The nanobody covered a largely helical surface of its target, the glucose-like IIB component of a Mannheimia PTS system, where a hydrophobic patch lay among charged and polar side chains. Every structure and binding outcome described here was predicted by computation, and none was measured.

Target sequence: MFFTKHQVKQGGATHPLTKKENSMSNSLTDKALVVIAALGGKENIVDVYSCITRLRVEVKNTQIVEWDKIKSVGALGVVTSGSVIQSIFGSEAEHYRDEIKRILNI

Starting nanobody: QVQLVESGGGLVQAGGSLRLSCAASGNIGDRVWMGWYRQTPGSQRELVATILGFGSPSAGNTNYVDSVKGRFTISGDNAKNTVYLQMSSLKPEDTAVYYCNLLEFNIGVITIYKYWGQGTQVTVSS

Predicted starting complex, target first:
């Protein structure tokens, strides 16, 4: 059985703007957005922290996490310990932690 | 509403080339992630190539699984809201249904929209 041919969701809240920038190259923000999506979105994220080399995110449901998308933005590997998803970002791990917390306002 | 329409699959002999297209219809922003997946019967799907944004590919905005590096190239055409997968030096093990996946973001992650294409069959004969 193939994936559905139609979109999963159409529409959504339009928020008061932020100015648009060309941030697609090298942007930590855009890569962090991919990581948030891969982790199942804000509703699946319980806690965000890090060590020197790993971004650590406690999630509610590990089965919906898209490990390949996390690797697609530069994680060297992804490891699960219980409900904690550990993404190996090396020296950038704390930057991802801070950016994810900023985006999610936590 | 955004729809993804894939095209370009077909039957090709080993060593040949194909170009897959994934066209996004509708009003879509420029903060996107696009990925090509493939799946063979009896296996889990595999993410093959990704591009961050519709712009020109570079080492900083693309990623490839090792088995296709040097043979496949992902690229975008912002004017057409289309992502391409140029497949060269095709091998029988590249035979699969190829799917396009798009994530659309707003700044601040208020909403993340996910879209999938219908899939297009690629068959590489030996």
């Amino acid at each position: 059985m193939f994936f559905t041919k139609h979109q999963v969701k159409q529409g959504g809240a339009t928020h008061p703007l932020t100015k648009k920038e060309n941030s697609m190259s090298n942007s930590l923000t855009d890569k962090a957005l991919v990581v948030i999506a891969a982790l199942g979105g804000k509703e699946n994220i319980v806690d965000v922290y890090s060590c020197i080399t790993r971004l650590r995110v406690e999630v509610k449901n590990t089965q919906i996490v898209e490990w390949d998308k996390i690797k697609s933005v530069g994680a060297l590997g992804v490891v699960t310990s219980g409900s904690v998803i550990q993404s190996i970002f090396g020296s950038e791990a704390e930057h991802y932690r801070d950016e994810i917390k900023r985006i999610l306002n936590i | 509403q955004v729809q993804l329409v894939e095209s370009g699959g077909g039957l090709v002999q080993a060593g040949g080339s194909l170009r897959l297209s994934c066209a996004a219809s509708g009003n879509i922003g420029d903060r996107v992630w696009m990925g090509w997946y493939r799946q063979t019967p009896g296996s889990q799907r595999e993410l093959v190539a990704t591009i961050l944004g519709f712009g020109s590919p570079s080492a900083g905005n693309t990623n490839y699984v090792d088995s296709v590096k040097g043979r496949f190239t992902i690229s975008g055409d912002n004017a057409k809201n289309t992502v391409y997968l140029q497949m060269s030096s095709l091998k029988p093990e590249d035979t699969a249904v190829y799917y396009c996946n798009l994530l659309e973001f707003n700044i601040g992650v208020i909403t993340i929209y996910k879209y999938w294409g219908q899939g297009t069959q690629v068959t590489v004969s030996s």

Residues are numbered sequentially along each chain, without an antibody numbering scheme. In the starting model, binder W33, F105 and I112 together covered the patch formed by target L33, V34 and A37. Binder Y37 and N101 hydrogen-bonded to target K69, while binder D30, R31 and K114 formed salt bridges with target K20, D30 and E66, respectively. Each round edited the best design so far, the incumbent, and was judged against it.

## Round 1: positions 107 and 115

Changing I to L at position 107 and Y to R at position 115, both in CDR3, was predicted to weaken binding greatly. Binder I107 had only grazed target T18, and Y115 had no stable partner. The variant could not be placed on the target reliably, so the contacts explained little and neither edit could be singled out. Both were dropped.

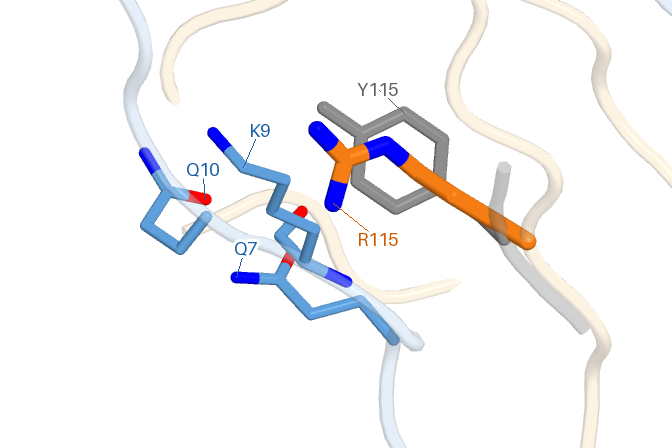
Y to R at position 115 near target Q7, K9 and Q10, overlaid on the earlier pose, with the old side chain gray, the new orange and target residues blue. Throughout, dashed lines are the polar contacts of just the one model drawn; a bond that most other predictions lack is treated as absent in the text.

## Round 2: position 109

V to T at position 109, in CDR3, seemed to help predicted binding. Neither side chain held a lasting contact with the target. The pose shifted, parting binder Y37 from its packing against target D68 and binder I110 from target H15. A hydroxyl in place of a methyl may suit a position facing water, but the contacts did not explain the gain. This variant became the incumbent.

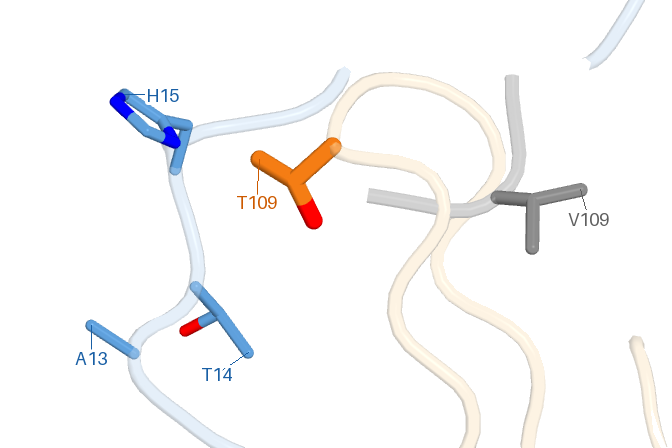
V to T at position 109 near target A13, T14 and H15, with the old binder overlaid on the new pose.

## Round 3: positions 31 and 112

The variant with R to N at position 31 and I to W at position 112 was expected to lose much of its affinity. In CDR1, R31 had lain against target D30 and L33, forming a salt bridge with the former. In CDR3, I112 had rested on target I36 and A37. No trustworthy pose emerged afterwards. Either the lost charge or the bulky indole could have been responsible, and the incumbent stayed.

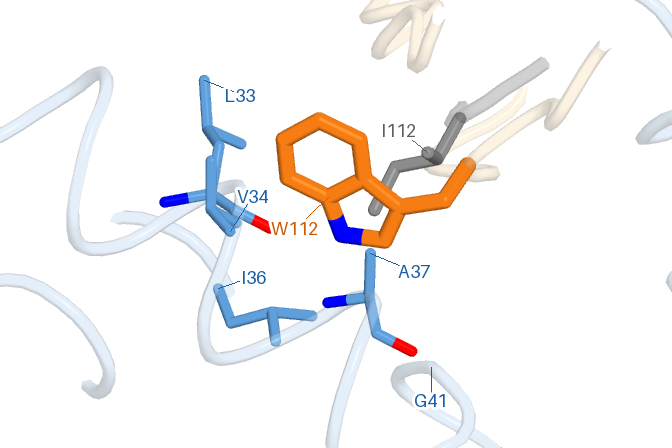
I to W at position 112, overlaid on the earlier pose beside target L33, V34, I36 and A37.

## Round 4: positions 52 and 114

Together, L to I at position 52 and K to D at position 114 strengthened modelled binding. In CDR2, I52 sat against target D30 and K31, as leucine had. In CDR3, D114 replaced a salt bridge to target E66 with a pairing of like charges, normally a cost. As the pose moved, binder Y37 regained its packing against target D68, and binder I110 left target I103. A better overall fit may have outweighed the repulsion, though neither edit could be credited alone. Both were carried forward.

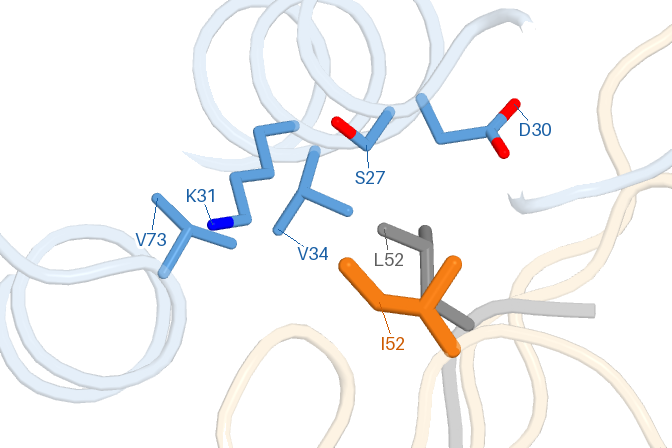
L to I at position 52, with target S27, D30, K31, V34 and V73.

## Round 5: position 111

T to D at position 111, in CDR3, appeared to hurt predicted binding badly. Threonine had brushed target V8, whereas aspartate found no regular partner. The binder shifted, its I110 meeting target I103 and its Y37 no longer resting on target D68. The new charge may have unsettled the loop, since so faint a contact hardly explained the loss. The edit was discarded.

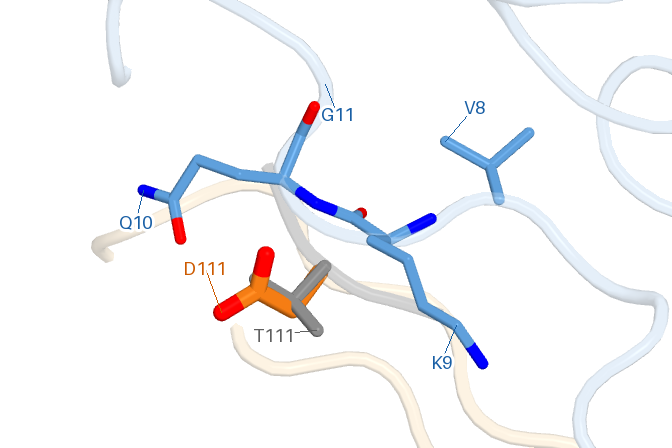
T to D at position 111, with target V8, K9, Q10 and G11.

## Round 6: positions 52 and 113

With I to L at position 52 and Y to W at position 113, the design was predicted to lose affinity. The restored leucine still met target D30 and K31. In CDR3, W113 leaned on target Q7, where tyrosine had skimmed target H6. Elsewhere, binder Y37 lost its packing against target D68, and binder G60 its backbone hydrogen bond to target K31. Those losses may have outweighed the new contact, and neither edit was kept.

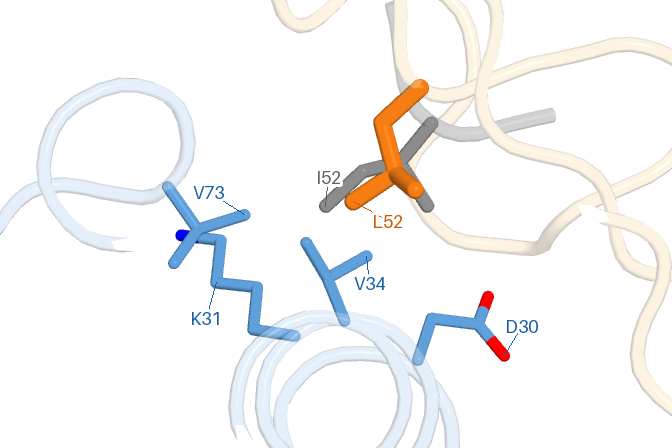
I to L at position 52, with target D30, K31, V34 and V73.

## Round 7: position 50

T to S at position 50, in CDR2, strengthened computed binding. Threonine had pressed against target S72, while serine only just reached it in a shifted pose. Removing a methyl group while keeping the hydroxyl may have let the surrounding surfaces settle together more comfortably, even with less direct contact. S50 joined the incumbent.

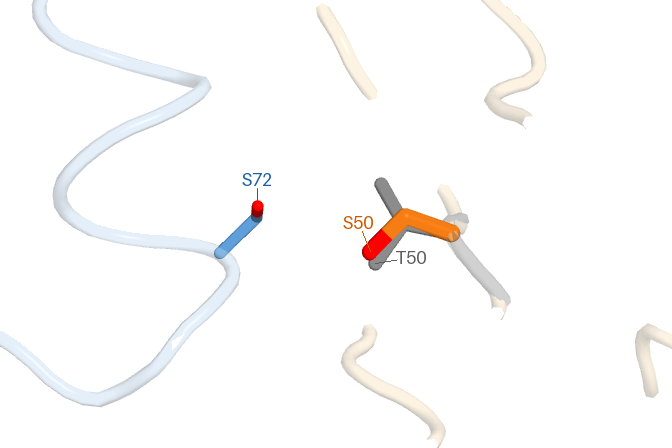
T to S at position 50 beside target S72, with the old binder overlaid on the new pose.

## Round 8: position 31

R to S at position 31 seemed to do great harm to predicted binding. The salt bridge to target D30 disappeared, serine made no consistent contact, and the pose moved. A short, neutral side chain presumably could replace neither the reach nor the charge of arginine, so R31 stayed.

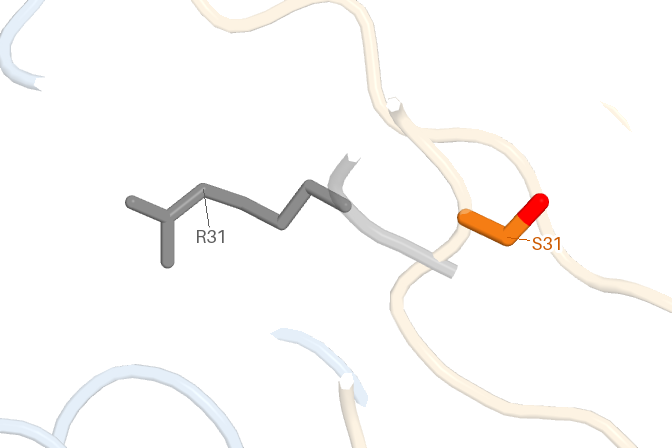
R to S at position 31, with the old binder overlaid on the new pose and no target residue near enough to draw.

## Round 9: positions 31 and 55

The variant carrying R to G at position 31 and G to S at position 55 was expected to lose affinity. In the shifted pose, binder G31 made only a glancing contact with target D30 in place of the salt bridge. Position 55, in CDR2, had no steady partner before or after. The missing charge was the likelier cause, although the edits were not separated. Both were set aside.

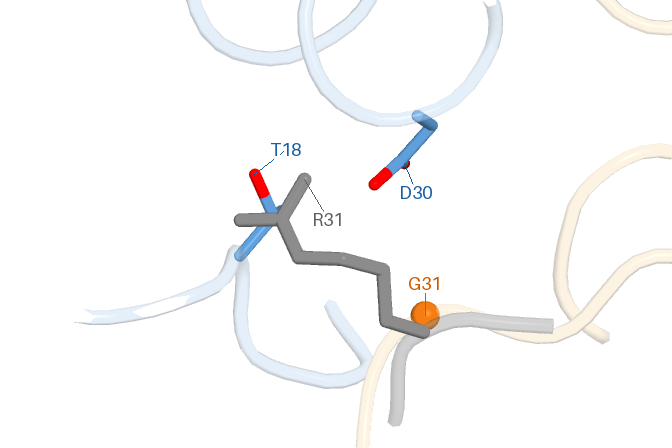
R to G at position 31 near target T18 and D30, with the old binder overlaid on the new pose.

## Round 10: position 30

D to G at position 30, in CDR1, left predicted binding about unchanged. Binder D30 no longer held its initial salt bridge to target K20, and glycine was equally unengaged. The pose shifted and binder L47 gained a backbone hydrogen bond to target D68, without evident benefit. The incumbent stood.

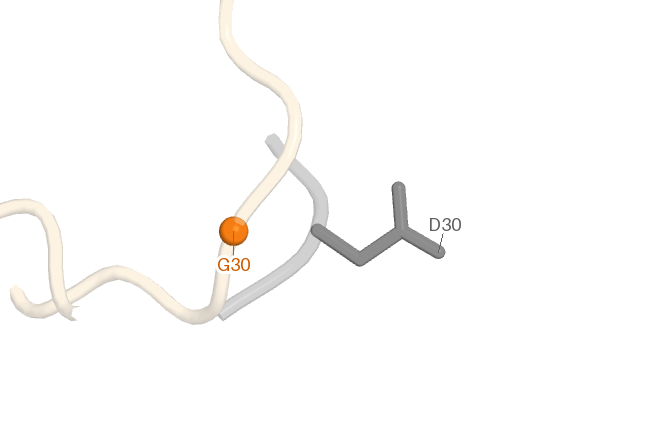
D to G at position 30, with the old binder overlaid on the new pose and no target residue in range.

## Round 11: position 29

G to S at position 29 seemed not to matter for modelled binding. Neither residue at this CDR1 site engaged the target consistently, although the pose moved. The loop apparently had room for a small side chain but gained nothing from it, and G29 was retained.

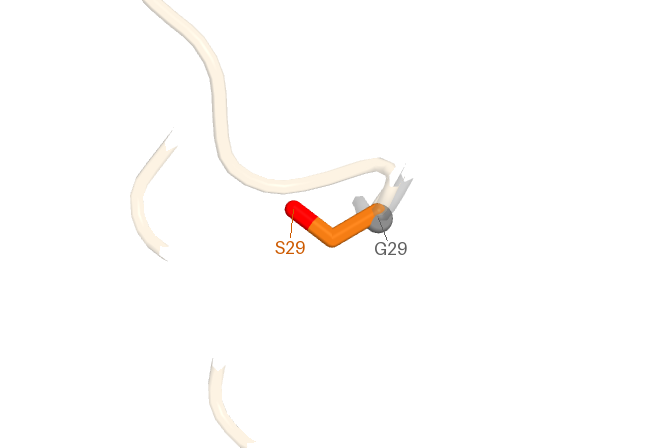
G to S at position 29, with the old binder overlaid on the new pose and no target residue nearby.

## Round 12: position 105

The variant with F to V at position 105 was predicted to lose a great deal of affinity. This CDR3 phenylalanine had spanned target L33 and V34, but valine reached only L33, and the pose shifted. Both side chains are hydrophobic, which suggested that the patch needed the breadth of the ring as well. F105 stayed.

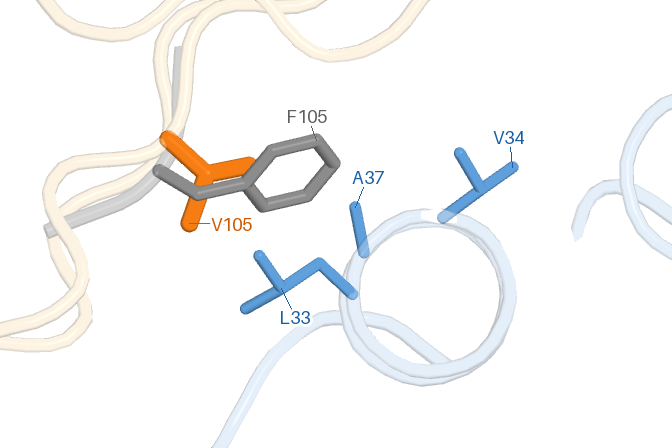
F to V at position 105, with target L33, V34 and A37.

## Round 13: position 31

R to N at position 31, now on its own, sharply weakened predicted binding. Asparagine scarcely reached target D30, the salt bridge was gone, and the binder adopted a different pose. Polarity without charge was apparently not enough. This edit could have sufficed for the loss in round 3, leaving the effect of W112 unknown. The incumbent remained.

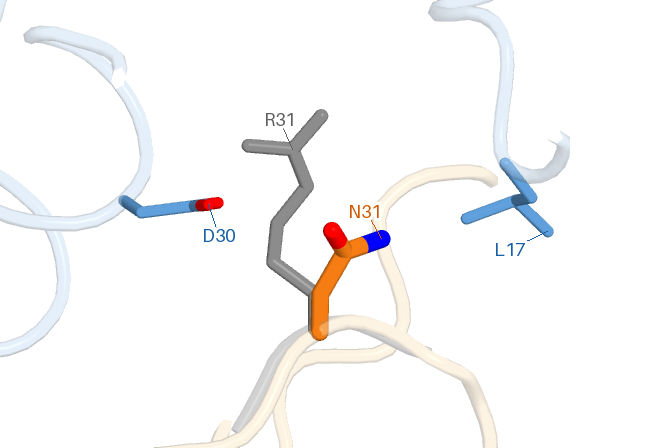
R to N at position 31 near target L17 and D30, with the old binder overlaid on the new pose.

## Round 14: position 50

S to G at position 50 appeared to hurt computed binding severely. The light contact with target S72 vanished, as did the hydrogen bond from binder W33 to that residue, while binder I110 met target L104 in the shifted pose. Since serine had outperformed both threonine and glycine, the site seemed to favor a small side chain over either a branched one or none. S50 was kept.

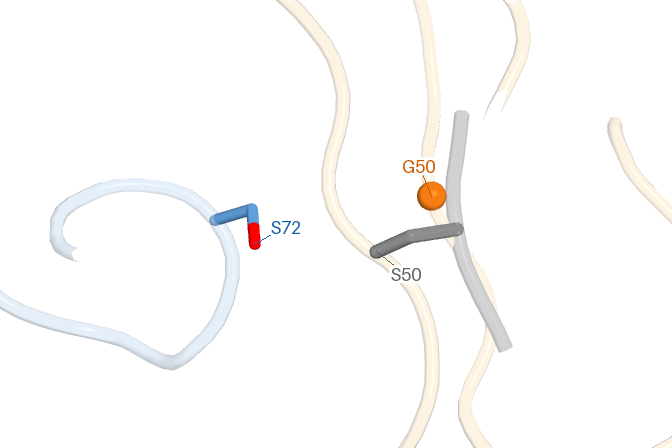
S to G at position 50, with target S72.

## Round 15: position 30

With D to A at position 30, the variant was expected to keep roughly the incumbent's affinity. The pose shifted, but neither side chain had a persistent target contact. As with glycine, removing the charge seemed to cost little. The edit was not adopted.

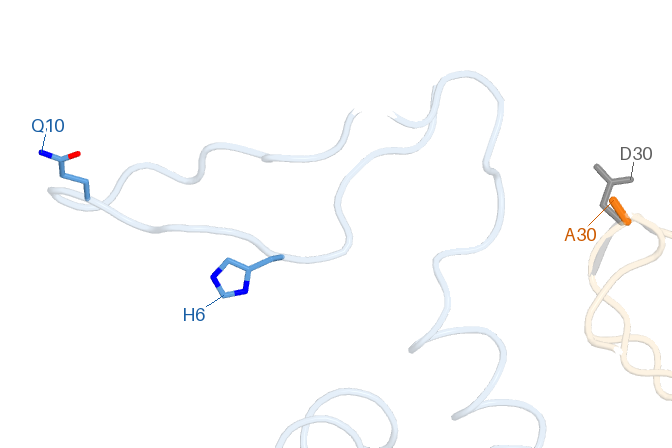
D to A at position 30, with target H6 and Q10.

## Round 16: position 30

D to E at position 30 left modelled binding much as it was. Glutamate carried the same charge on a longer arm, yet found no stable partner as the pose moved. The position appeared tolerant of both size and charge changes, and the binder retained D30.

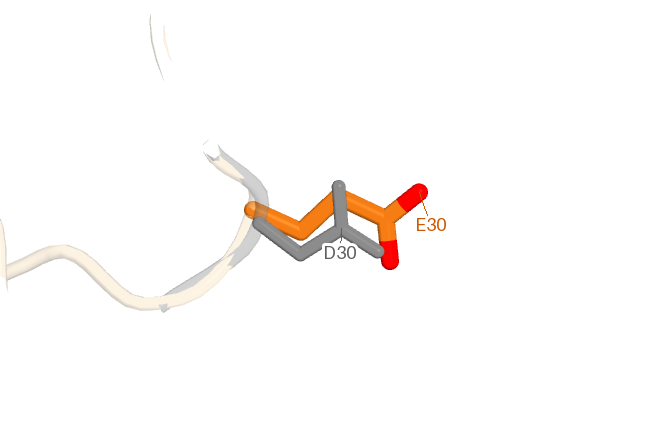
D to E at position 30, with the old binder overlaid on the new pose and no target residue close enough to show.

## Round 17: position 107

I to V at position 107 seemed to make little difference to predicted binding. In the incumbent, this CDR3 isoleucine lay against target L33, and the shorter valine lost that contact in a shifted pose. The contact was probably dispensable, perhaps because binder F105 also covered that leucine. The incumbent was unchanged.

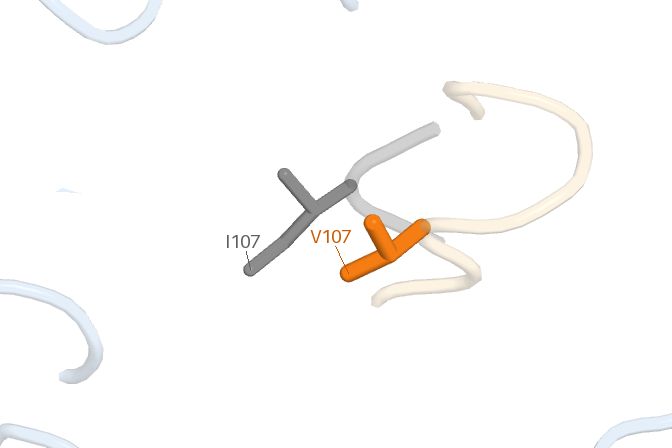
I to V at position 107, with the old binder overlaid on the new pose and no target residue in range.

## Round 18: positions 31 and 110

The variant with R to P at position 31 and I to V at position 110 was predicted to lose affinity. Proline gave up the salt bridge to target D30. In CDR3, I110 had rested on target K42 and I103, whereas valine merely grazed I103. The pose shifted: binder L103 and I112 gained contacts with target V34 and L33, respectively, but binder G60 lost its hydrogen bond to target K31, and binder F105 left target V34. The loss could not be divided between the edits, and both were dropped.

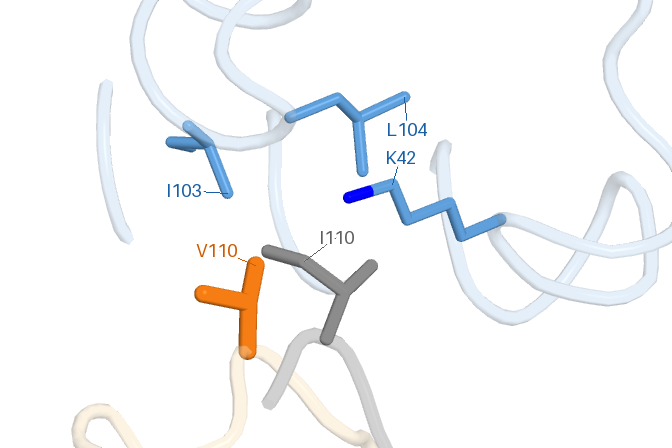
I to V at position 110, with target K42, I103 and L104.

## The resulting design and what the target favored

The best design was the incumbent from round 7, predicted to bind far better than the start. It carried T to S at position 50, L to I at position 52, V to T at position 109 and K to D at position 114.

Final nanobody: QVQLVESGGGLVQAGGSLRLSCAASGNIGDRVWMGWYRQTPGSQRELVASIIGFGSPSAGNTNYVDSVKGRFTISGDNAKNTVYLQMSSLKPEDTAVYYCNLLEFNIGTITIYDYWGQGTQVTVSS

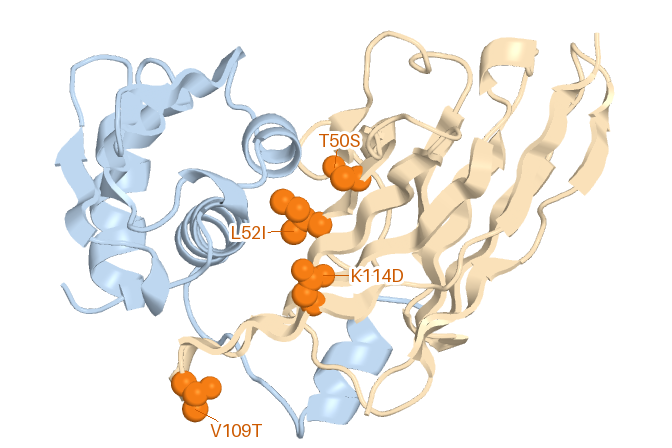
The whole final complex, with the target pale blue, the binder pale orange and side chains that differ from the start as orange spheres.

The predictions favored a long, positive side chain at binder position 31, facing target D30, and a broad hydrophobic ring at 105, over target L33 and V34. Beside target S72, they preferred serine at binder position 50. Threonine was favored at 109 without an explanatory contact, and I52 and D114 were supported only as a pair.

The confidently modelled final interface also included binder W33 against target V34, K69 and S72, hydrogen bonds from binder Y37 and N101 to target K69, and aliphatic contacts from binder I110 and I112, though none of these positions was edited alone. Edits at binder positions 29 and 30, and valine at 107, made little difference. The predictions argued most clearly against replacing R31, shrinking F105 to valine, removing the side chain at 50 or placing aspartate at 111.